The site on the putative small secreted protein from Abyssicoccus albus posed a problem of mixed chemistry. It set a strand, with backbone groups available for hydrogen bonding, beside a helix, and it scattered charges of both signs among aromatic and aliphatic side chains. The binder was a 121-residue nanobody. All structures and binding outcomes here were computed, and none was measured in an assay.

Target sequence: MNKKWIIIGSTVLASLLLTRSVATFIDQEQNELHAFKALKKVKAEFSEYTDAYIIYKTEKESHLGVTQKIYTGEISTDSKRYLFKVNATTLEIISITEQ

Starting nanobody: QVQLVESGGGLVQAGGSLRLSCTASGYTFPANSMAWYRQAPGKERELVAAINRDGGTDYADSVKGRFTISRDNTKNTVSLQMDSLKPEDTAVYYCNAIFIDRGERMIEEFWGQGTQVTVSS

Predicted structure:
Amino acid sequence: MNKKWIIIGSTVLASLLLTRSVATFIDQEQNELHAFKALKKVKAEFSEYTDAYIIYKTEKESHLGVTQKIYTGEISTDSKRYLFKVNATTLEIISITEQ
Amino acid sequence: QVQLVESGGGLVQAGGSLRLSCTASGYTFPANSMAWYRQAPGKERELVAAINRDGGTDYADSVKGRFTISRDNTKNTVSLQMDSLKPEDTAVYYCNAIFIDRGERMIEEFWGQGTQVTVSS
């Protein structure tokens, strides 16, 4: 791997690769790892959940003339589903909405 | 819908053994990773062992040499052989699986409901 990948995401990527988390077994494709980091941020808002997914292909969303790239996905508890959107550039959570 | 079903928990005396098993149903392709986590009362959930699709493993320091993780990719089954059990191994053990579906371009994570392991002295 070229060192620029390590430098750009060094703290988060190092945490994913150097810890004993299952994240160290995610394929090293940049898109998959970046989306997994976004999913981890959303998961931190939930104390318990049964399943989750994130679509690692970004979508473009225009809002009041501003276009941003987003990830979308869902987190499910026993009886409820939550749709989330995350800014794919900043990894800020845009919304978490109960379905 | 994918489901993770755990089995094999129970009560055992210190020094004894248990074998946990977990099957992920709902996909026909192997999970990218499968893992066991545990959570004791009042403590944070911790990773115990993980295994990737190609058989690479990782273990918490506290279980190295005593626990062995293995998987069967054709059935998406992960097992945890737990030997030389200690009272501090008492916890609820949770199965975890992560799938990467490149056709749908998504990453999915699933948790089991947990199985209790109790080690008496």
């Amino acid at each position: 791997m070229n060192k620029k990948w390590i430098i750009i995401g060094s703290t988060v990527l190092a945490s994913l690769l150097l810890t004993r988390s299952v994240a160290t077994f995610i394929d090293q494709e940049q898109n998959e790892l970046h989306a997994f980091k976004a999913l981890k941020k959303v998961k931190a808002e939930f104390s318990e959940y049964t399943d989750a997914y994130i679509i690692y292909k970004t979508e473009k969303e225009s809002h009041l003339g501003v276009t941003q790239k987003i990830y979308t996905g869902e987190i499910s508890t026993d009886s409820k589903r939550y749709l989330f959107k995350v800014n794919a550039t900043t990894l800020e959570i845009i919304s978490i909405t109960e379905q | 819908q994918v489901q993770l079903v755990e089995s094999g928990g129970g009560l055992v005396q210190a020094g004894g053994s248990l074998r946990l098993s977990c099957t992920a149903s709902g996909y026909t392709f192997p999970a990218n990773s499968m893992a066991w986590y545990r959570q004791a009362p009042g403590k944070e959930r911790e990773l115990v062992a993980a295994i990737n699709r190609d058989g690479g493993t990782d273990y918490a320091d506290s279980v190295k040499g005593r626990f062995t993780i293995s998987r069967d990719n054709t059935k998406n089954t992960v097992s945890l052989q737990m030997d030389s059990l200690k009272p501090e191994d008492t916890a609820v053990y949770y199965c975890n699986a992560i799938f990467i579906d490149r056709g749908e371009r998504m990453i999915e994570e699933f948790w089991g409901q947990g199985t209790q392991v109790t080690v008496s002295s």

Residues are numbered sequentially along each chain, without an antibody scheme. Every replacement was made in the binder, and each mutant was compared with the template, meaning the best design up to that point.

At the outset, the binder's CDR3 ran along the target strand. Binder Arg105, Ile107 and Glu109, with framework Trp111, made backbone hydrogen bonds to target Tyr56, Ile54, Ala52 and Thr50, respectively. CDR1 and CDR2 rested against target Phe25 and Ile26.

## Mutant 1: position 107

In the models, p.Ile107Tyr appeared to compromise binding severely. This CDR3 isoleucine had nestled among target Glu32, Phe36, Ile54 and Tyr56. Tyrosine kept the backbone bond to Ile54 but lost Glu32. Binder Ile98 also left target Val22 and Ile26, while binder Ile100 gained target Tyr56. The larger ring probably disturbed the surrounding fit.

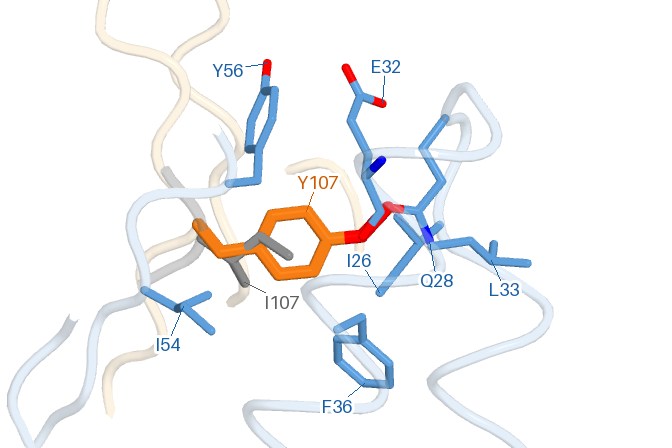
Binder p.Ile107Tyr near target Glu32, Phe36, Ile54 and Tyr56, with the old side chain gray, the new one orange and target residues blue. Throughout, dashed lines are the polar contacts of just the one model drawn; a bond that most other predictions lack is treated as absent in the text.

## Mutant 2: positions 96 and 107

Grafting p.Asn96Leu and p.Ile107Gln onto the template greatly loosened its predicted grip. In CDR3, Asn96 had only grazed target Val22, whereas Ile107 had lain between helix and strand. The mutant could not be placed reliably. A polar amide may have suited the oily surroundings of position 107 poorly, but the two replacements were not separated.

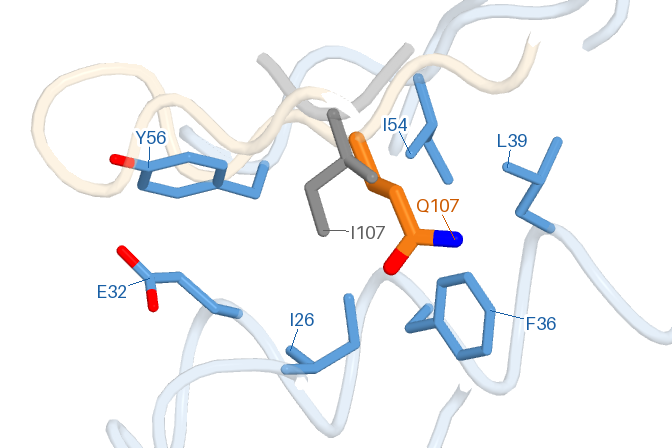
Binder p.Ile107Gln, overlaid on the template's pose, near target Phe36, Ile54 and Tyr56.

## Mutant 3: position 57

With p.Thr57Asn, computed recognition of the target was about equal to the template's. This CDR2 threonine had brushed target Phe25, and asparagine made no lasting contact, so little seemed to depend on it. The replacement was not kept.

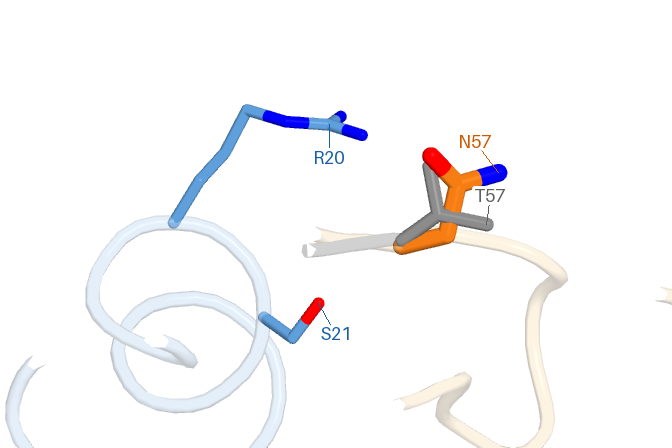
Binder p.Thr57Asn near target Arg20 and Ser21, with the old binder overlaid on the new pose.

## Mutant 4: positions 33 and 109

The mutant carrying p.Ser33Pro and p.Glu109Met behaved as a badly compromised binder in the prediction. Ser33 in CDR1 had touched target Phe25. Glu109 in CDR3 had formed a salt bridge with target Lys43 and both leaned on and hydrogen-bonded to target Tyr49. No dependable arrangement emerged for the mutant. Methionine removed the charge and proline constrained the backbone, and either could have been responsible.

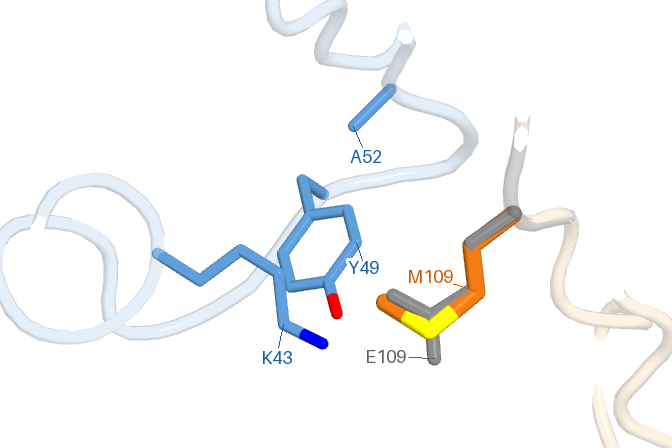
Binder p.Glu109Met, overlaid on the template's pose, near target Lys43, Tyr49 and Ala52.

## Mutant 5: position 56

Once p.Gly56Lys went in, the template was predicted to be outperformed. This CDR2 position only skimmed target Phe25, before and after. Lysine added charge and reduced backbone freedom, but its contacts did not explain the gain. The mutant became the template.

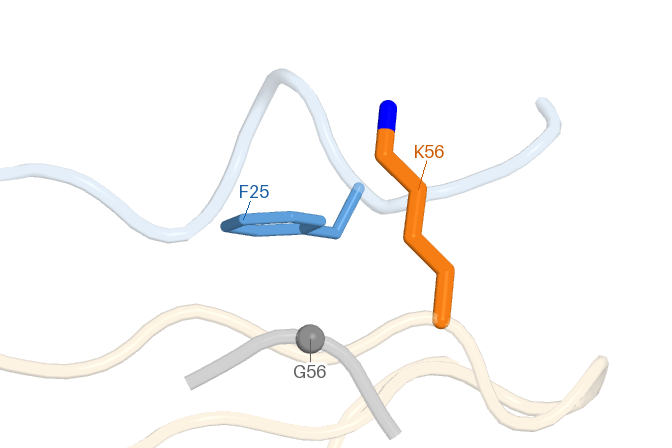
Binder p.Gly56Lys beside target Phe25.

## Mutant 6: positions 35 and 98

The p.Ala35Tyr and p.Ile98Trp mutant was expected to bind more weakly than the template. In CDR1, tyrosine reached target Val22 where alanine had made no regular contact. In CDR3, tryptophan kept target Val22 and Phe36 but exchanged Ile26 for Leu39. Binder Ser33 also lost target Ile26, and binder Asp58 lost a salt bridge to target Arg20. Together, the bulky rings seemed to cost more than they added.

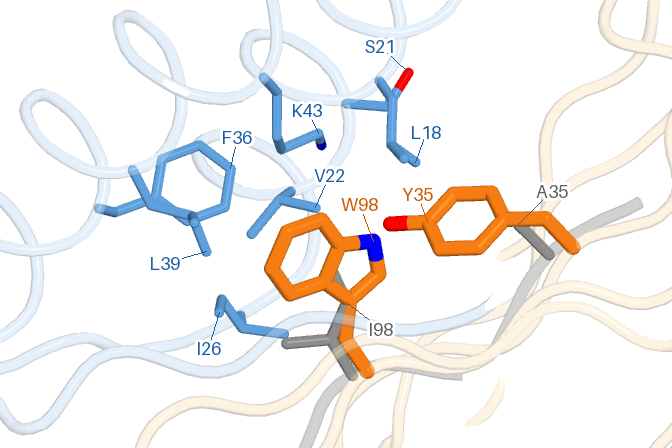
Binder p.Ala35Tyr and p.Ile98Trp near target Val22, Ile26, Phe36 and Leu39.

## Mutant 7: position 107

By the calculation, p.Ile107Ala appeared to weaken binding. The binder took a different pose, with alanine against target Leu33 and Phe36. The contacts with target Glu32, Ile54 and Tyr56 were gone, as was the backbone bond to Ile54. A methyl group was probably too small to hold this part of CDR3 in place.

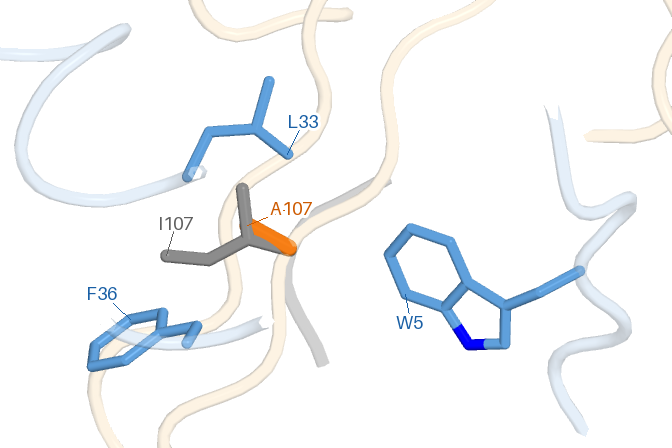
Binder p.Ile107Ala near target Trp5, Leu33 and Phe36, with the old binder overlaid on the new pose.

## Mutant 8: position 59

Introducing p.Tyr59Gln sharply loosened the modelled grip on the target. This CDR2 tyrosine had made a backbone hydrogen bond with target Arg20, and the mutant's placement was uncertain. That contact alone did not explain so large a loss. The ring may have supported the binder's own local structure.

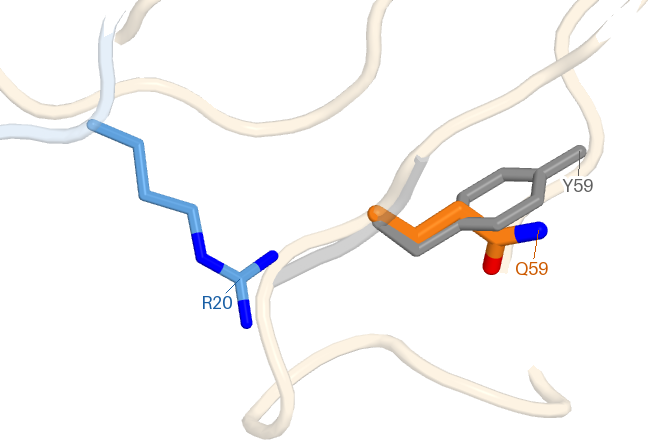
Binder p.Tyr59Gln, overlaid on the template's pose, near target Arg20.

## Mutant 9: positions 102 and 107

With p.Arg102Lys and p.Ile107Leu together, predicted recognition was far poorer than in the template. Arg102 in CDR3 had paired with target Glu32 and hydrogen-bonded to the backbone of target Asp27. Lysine formed salt bridges with target Glu29 and Glu32 but lost the Asp27 bond. Leucine kept target Phe36 and Ile54, including the backbone bond, but lost Glu32 and Tyr56. Preserving charge and hydrophobicity was apparently not enough, although neither replacement could be blamed alone.

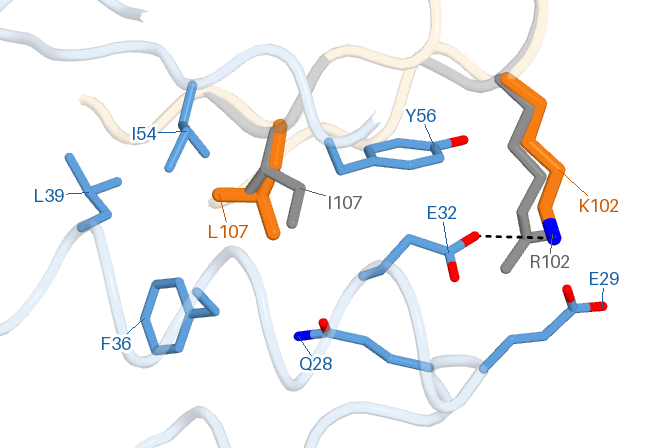
Binder p.Arg102Lys and p.Ile107Leu near target Glu29, Glu32, Phe36, Ile54 and Tyr56.

## Mutant 10: position 102

Mutant p.Arg102Asn was modelled as a much poorer binder, with no trustworthy position on the target. Short, neutral asparagine could not reproduce the salt bridge to target Glu32. Taken with the lysine mutant, this suggested a preference for arginine's guanidinium group, which could engage Glu32 and the target's Asp27 backbone at once.

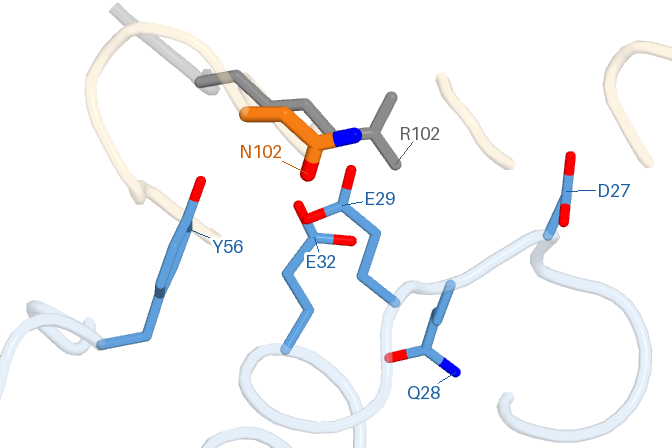
Binder p.Arg102Asn, overlaid on the template's pose, near target Asp27, Glu29 and Glu32.

## Mutant 11: position 109

Set against p.Glu109Lys, the template was predicted to remain by far the better binder. The mutant's binding mode was unresolved. In the template's pose, the replacement would have put a positive charge by target Lys43 and removed the carboxylate that accepted a hydrogen bond from target Tyr49. Loss of that acid was a plausible cause here and in the methionine mutant.

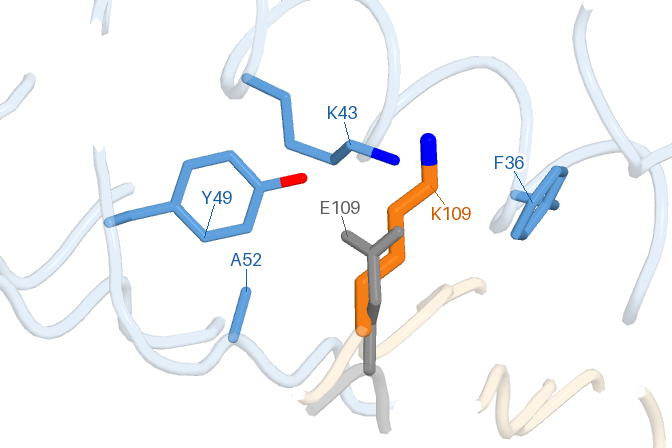
Binder p.Glu109Lys, overlaid on the template's pose, near target Phe36, Lys43, Tyr49 and Ala52.

## Mutant 12: position 100

The p.Ile100His mutant was expected to show much weaker binding. This CDR3 isoleucine had rested against target Ile26, Gln28 and Glu32, and the histidine version yielded no convincing complex. A flat, polar ring presumably made a poor substitute for branched hydrocarbon, even among partly polar neighbors.

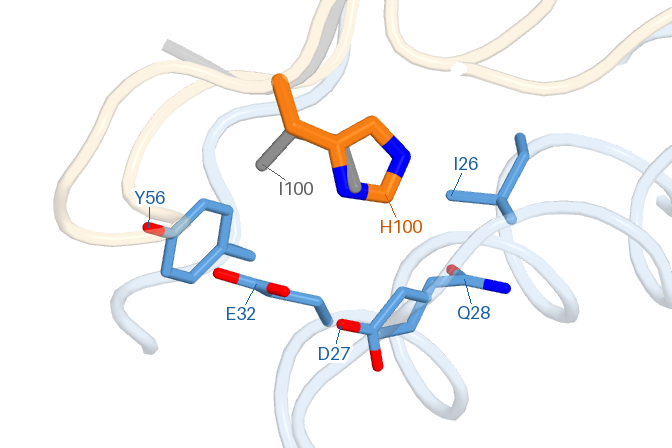
Binder p.Ile100His, overlaid on the template's pose, near target Ile26, Gln28 and Glu32.

## Mutant 13: position 107

According to the prediction, p.Ile107Thr greatly compromised binding, and the mutant could not be positioned with confidence. Threonine kept the branching of isoleucine but was smaller and brought a hydroxyl toward target Phe36 and Ile54. Across the replacements tried here, the space seemed to require isoleucine's particular combination of size, shape and hydrophobicity.

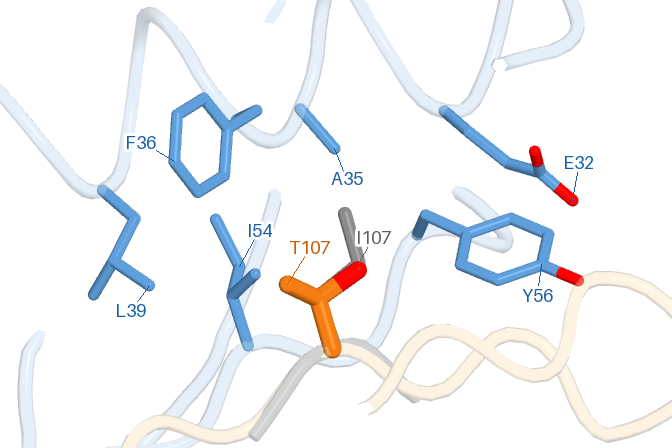
Binder p.Ile107Thr, overlaid on the template's pose, near target Glu32, Phe36, Ile54 and Tyr56.

## Mutant 14: position 105

Grafting p.Arg105Phe onto the template improved its predicted grip. This CDR3 arginine had lain against target Tyr56 and Lys57, close to the lysine's like charge. Phenylalanine kept both contacts and the backbone bond to Tyr56. Relief of the repulsion probably accounted for the gain, which came even though binder Ile100 lost contact with target Glu32. The mutant became the template, carrying Lys56 and Phe105.

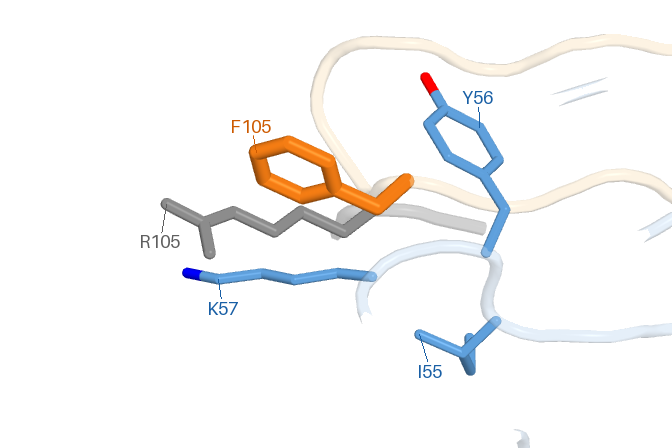
Binder p.Arg105Phe beside target Ile55, Tyr56 and Lys57.

## Mutant 15: position 33

In the p.Ser33Val mutant, computed recognition was poorer than in the template. The CDR1 serine had touched target Ile26, and valine added target Val22 and Phe25. However, the pose shifted, separating binder Asn32 from target Ile26 and binder Ile100 from target Gln28. The extra hydrophobic contact apparently did not repay that displacement.

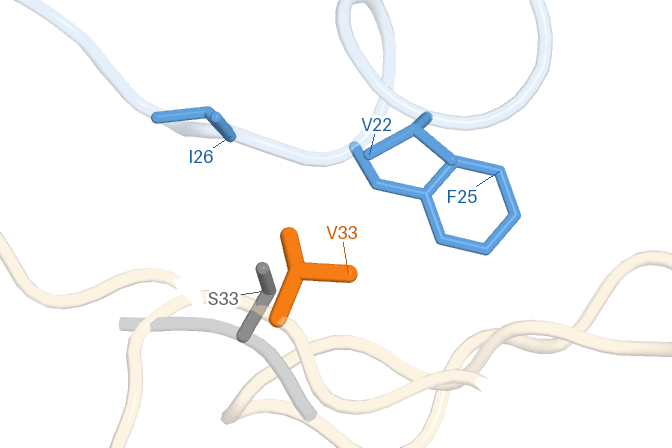
Binder p.Ser33Val near target Val22, Phe25 and Ile26.

## Mutant 16: position 32

Mutant p.Asn32Tyr behaved in the models as roughly equivalent to the template. The CDR1 asparagine had touched target Ile26 and hydrogen-bonded to its backbone, whereas tyrosine found no stable partner. The pose moved, and binder Ala50 left target Phe25. These contacts therefore seemed dispensable, but the replacement was not kept.

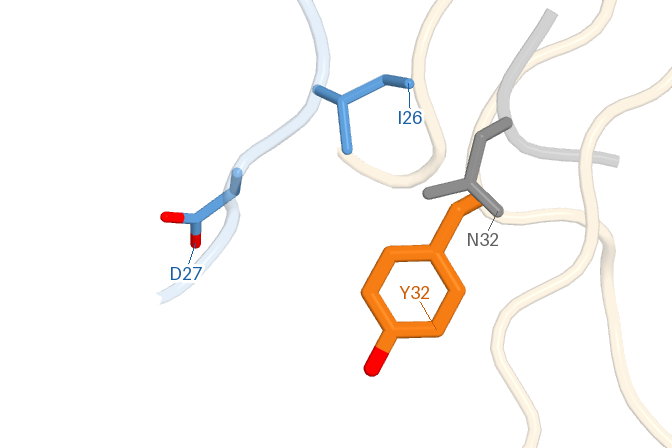
Binder p.Asn32Tyr near target Ile26 and Asp27.

## Mutant 17: positions 53 and 108

When p.Arg53Pro and p.Glu108Ala went in together, the template was predicted to be outperformed. In CDR2, proline gave up arginine's salt bridge to target Asp27. In CDR3, glutamate had lain against target Tyr53, while alanine only grazed target Ala52 and Tyr53. The pose shifted, with binder Asn32 losing target Ile26 and binder Ala50 and Asn52 losing target Phe25. These losses did not explain the gain, and neither replacement could be credited alone. Both were kept.

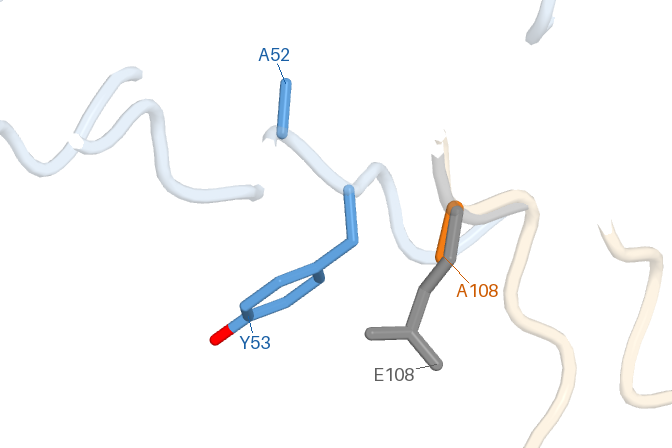
Binder p.Glu108Ala near target Ala52 and Tyr53, with the old binder overlaid on the new pose.

## The resulting design

The best design carried p.Arg53Pro, p.Gly56Lys, p.Arg105Phe and p.Glu108Ala. It was predicted to bind far better than the starting nanobody, through a confidently modelled interface made by CDR3 and the adjoining Trp111.

Final nanobody: QVQLVESGGGLVQAGGSLRLSCTASGYTFPANSMAWYRQAPGKERELVAAINPDGKTDYADSVKGRFTISRDNTKNTVSLQMDSLKPEDTAVYYCNAIFIDRGEFMIAEFWGQGTQVTVSS

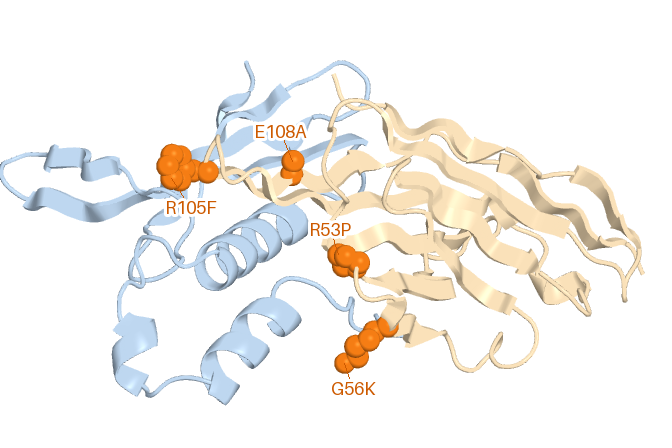
The whole final complex, with the target pale blue, the binder pale orange and the side chains that differ from the start shown as orange spheres.

## What the predictions favored

The predictions favored a CDR3 laid along the target strand, with binder positions 105, 107, 109 and 111 hydrogen-bonded through the backbone to target Tyr56, Ile54, Ala52 and Thr50. Position 107 called for isoleucine against target Phe36, Ile54 and Tyr56. Binder Ile98 and Ile100 supplied aliphatic contact with target Phe36 and Glu32. Binder Met106 covered target Tyr53 and Ile55, Phe110 met target Asp51, and Trp111 met target Tyr49, although these three positions were never varied.

The favored charges complemented their neighbors: arginine at binder position 102 for target Glu32, and glutamate at 109 for target Lys43 and Tyr49. Beside target Lys57, a neutral aromatic at position 105 was preferred to arginine.

The models argued against resizing Ile107, making Ile107 or Ile100 polar, giving up either CDR3 salt bridge, or exchanging binder Tyr59 for glutamine. Added bulk at binder position 33, or at 35 and 98 together, was also disfavored. Several CDR1 and CDR2 contacts around target Phe25 and Ile26 appeared expendable, so the predictions favored preserving the fit of CDR3 over adding contacts there.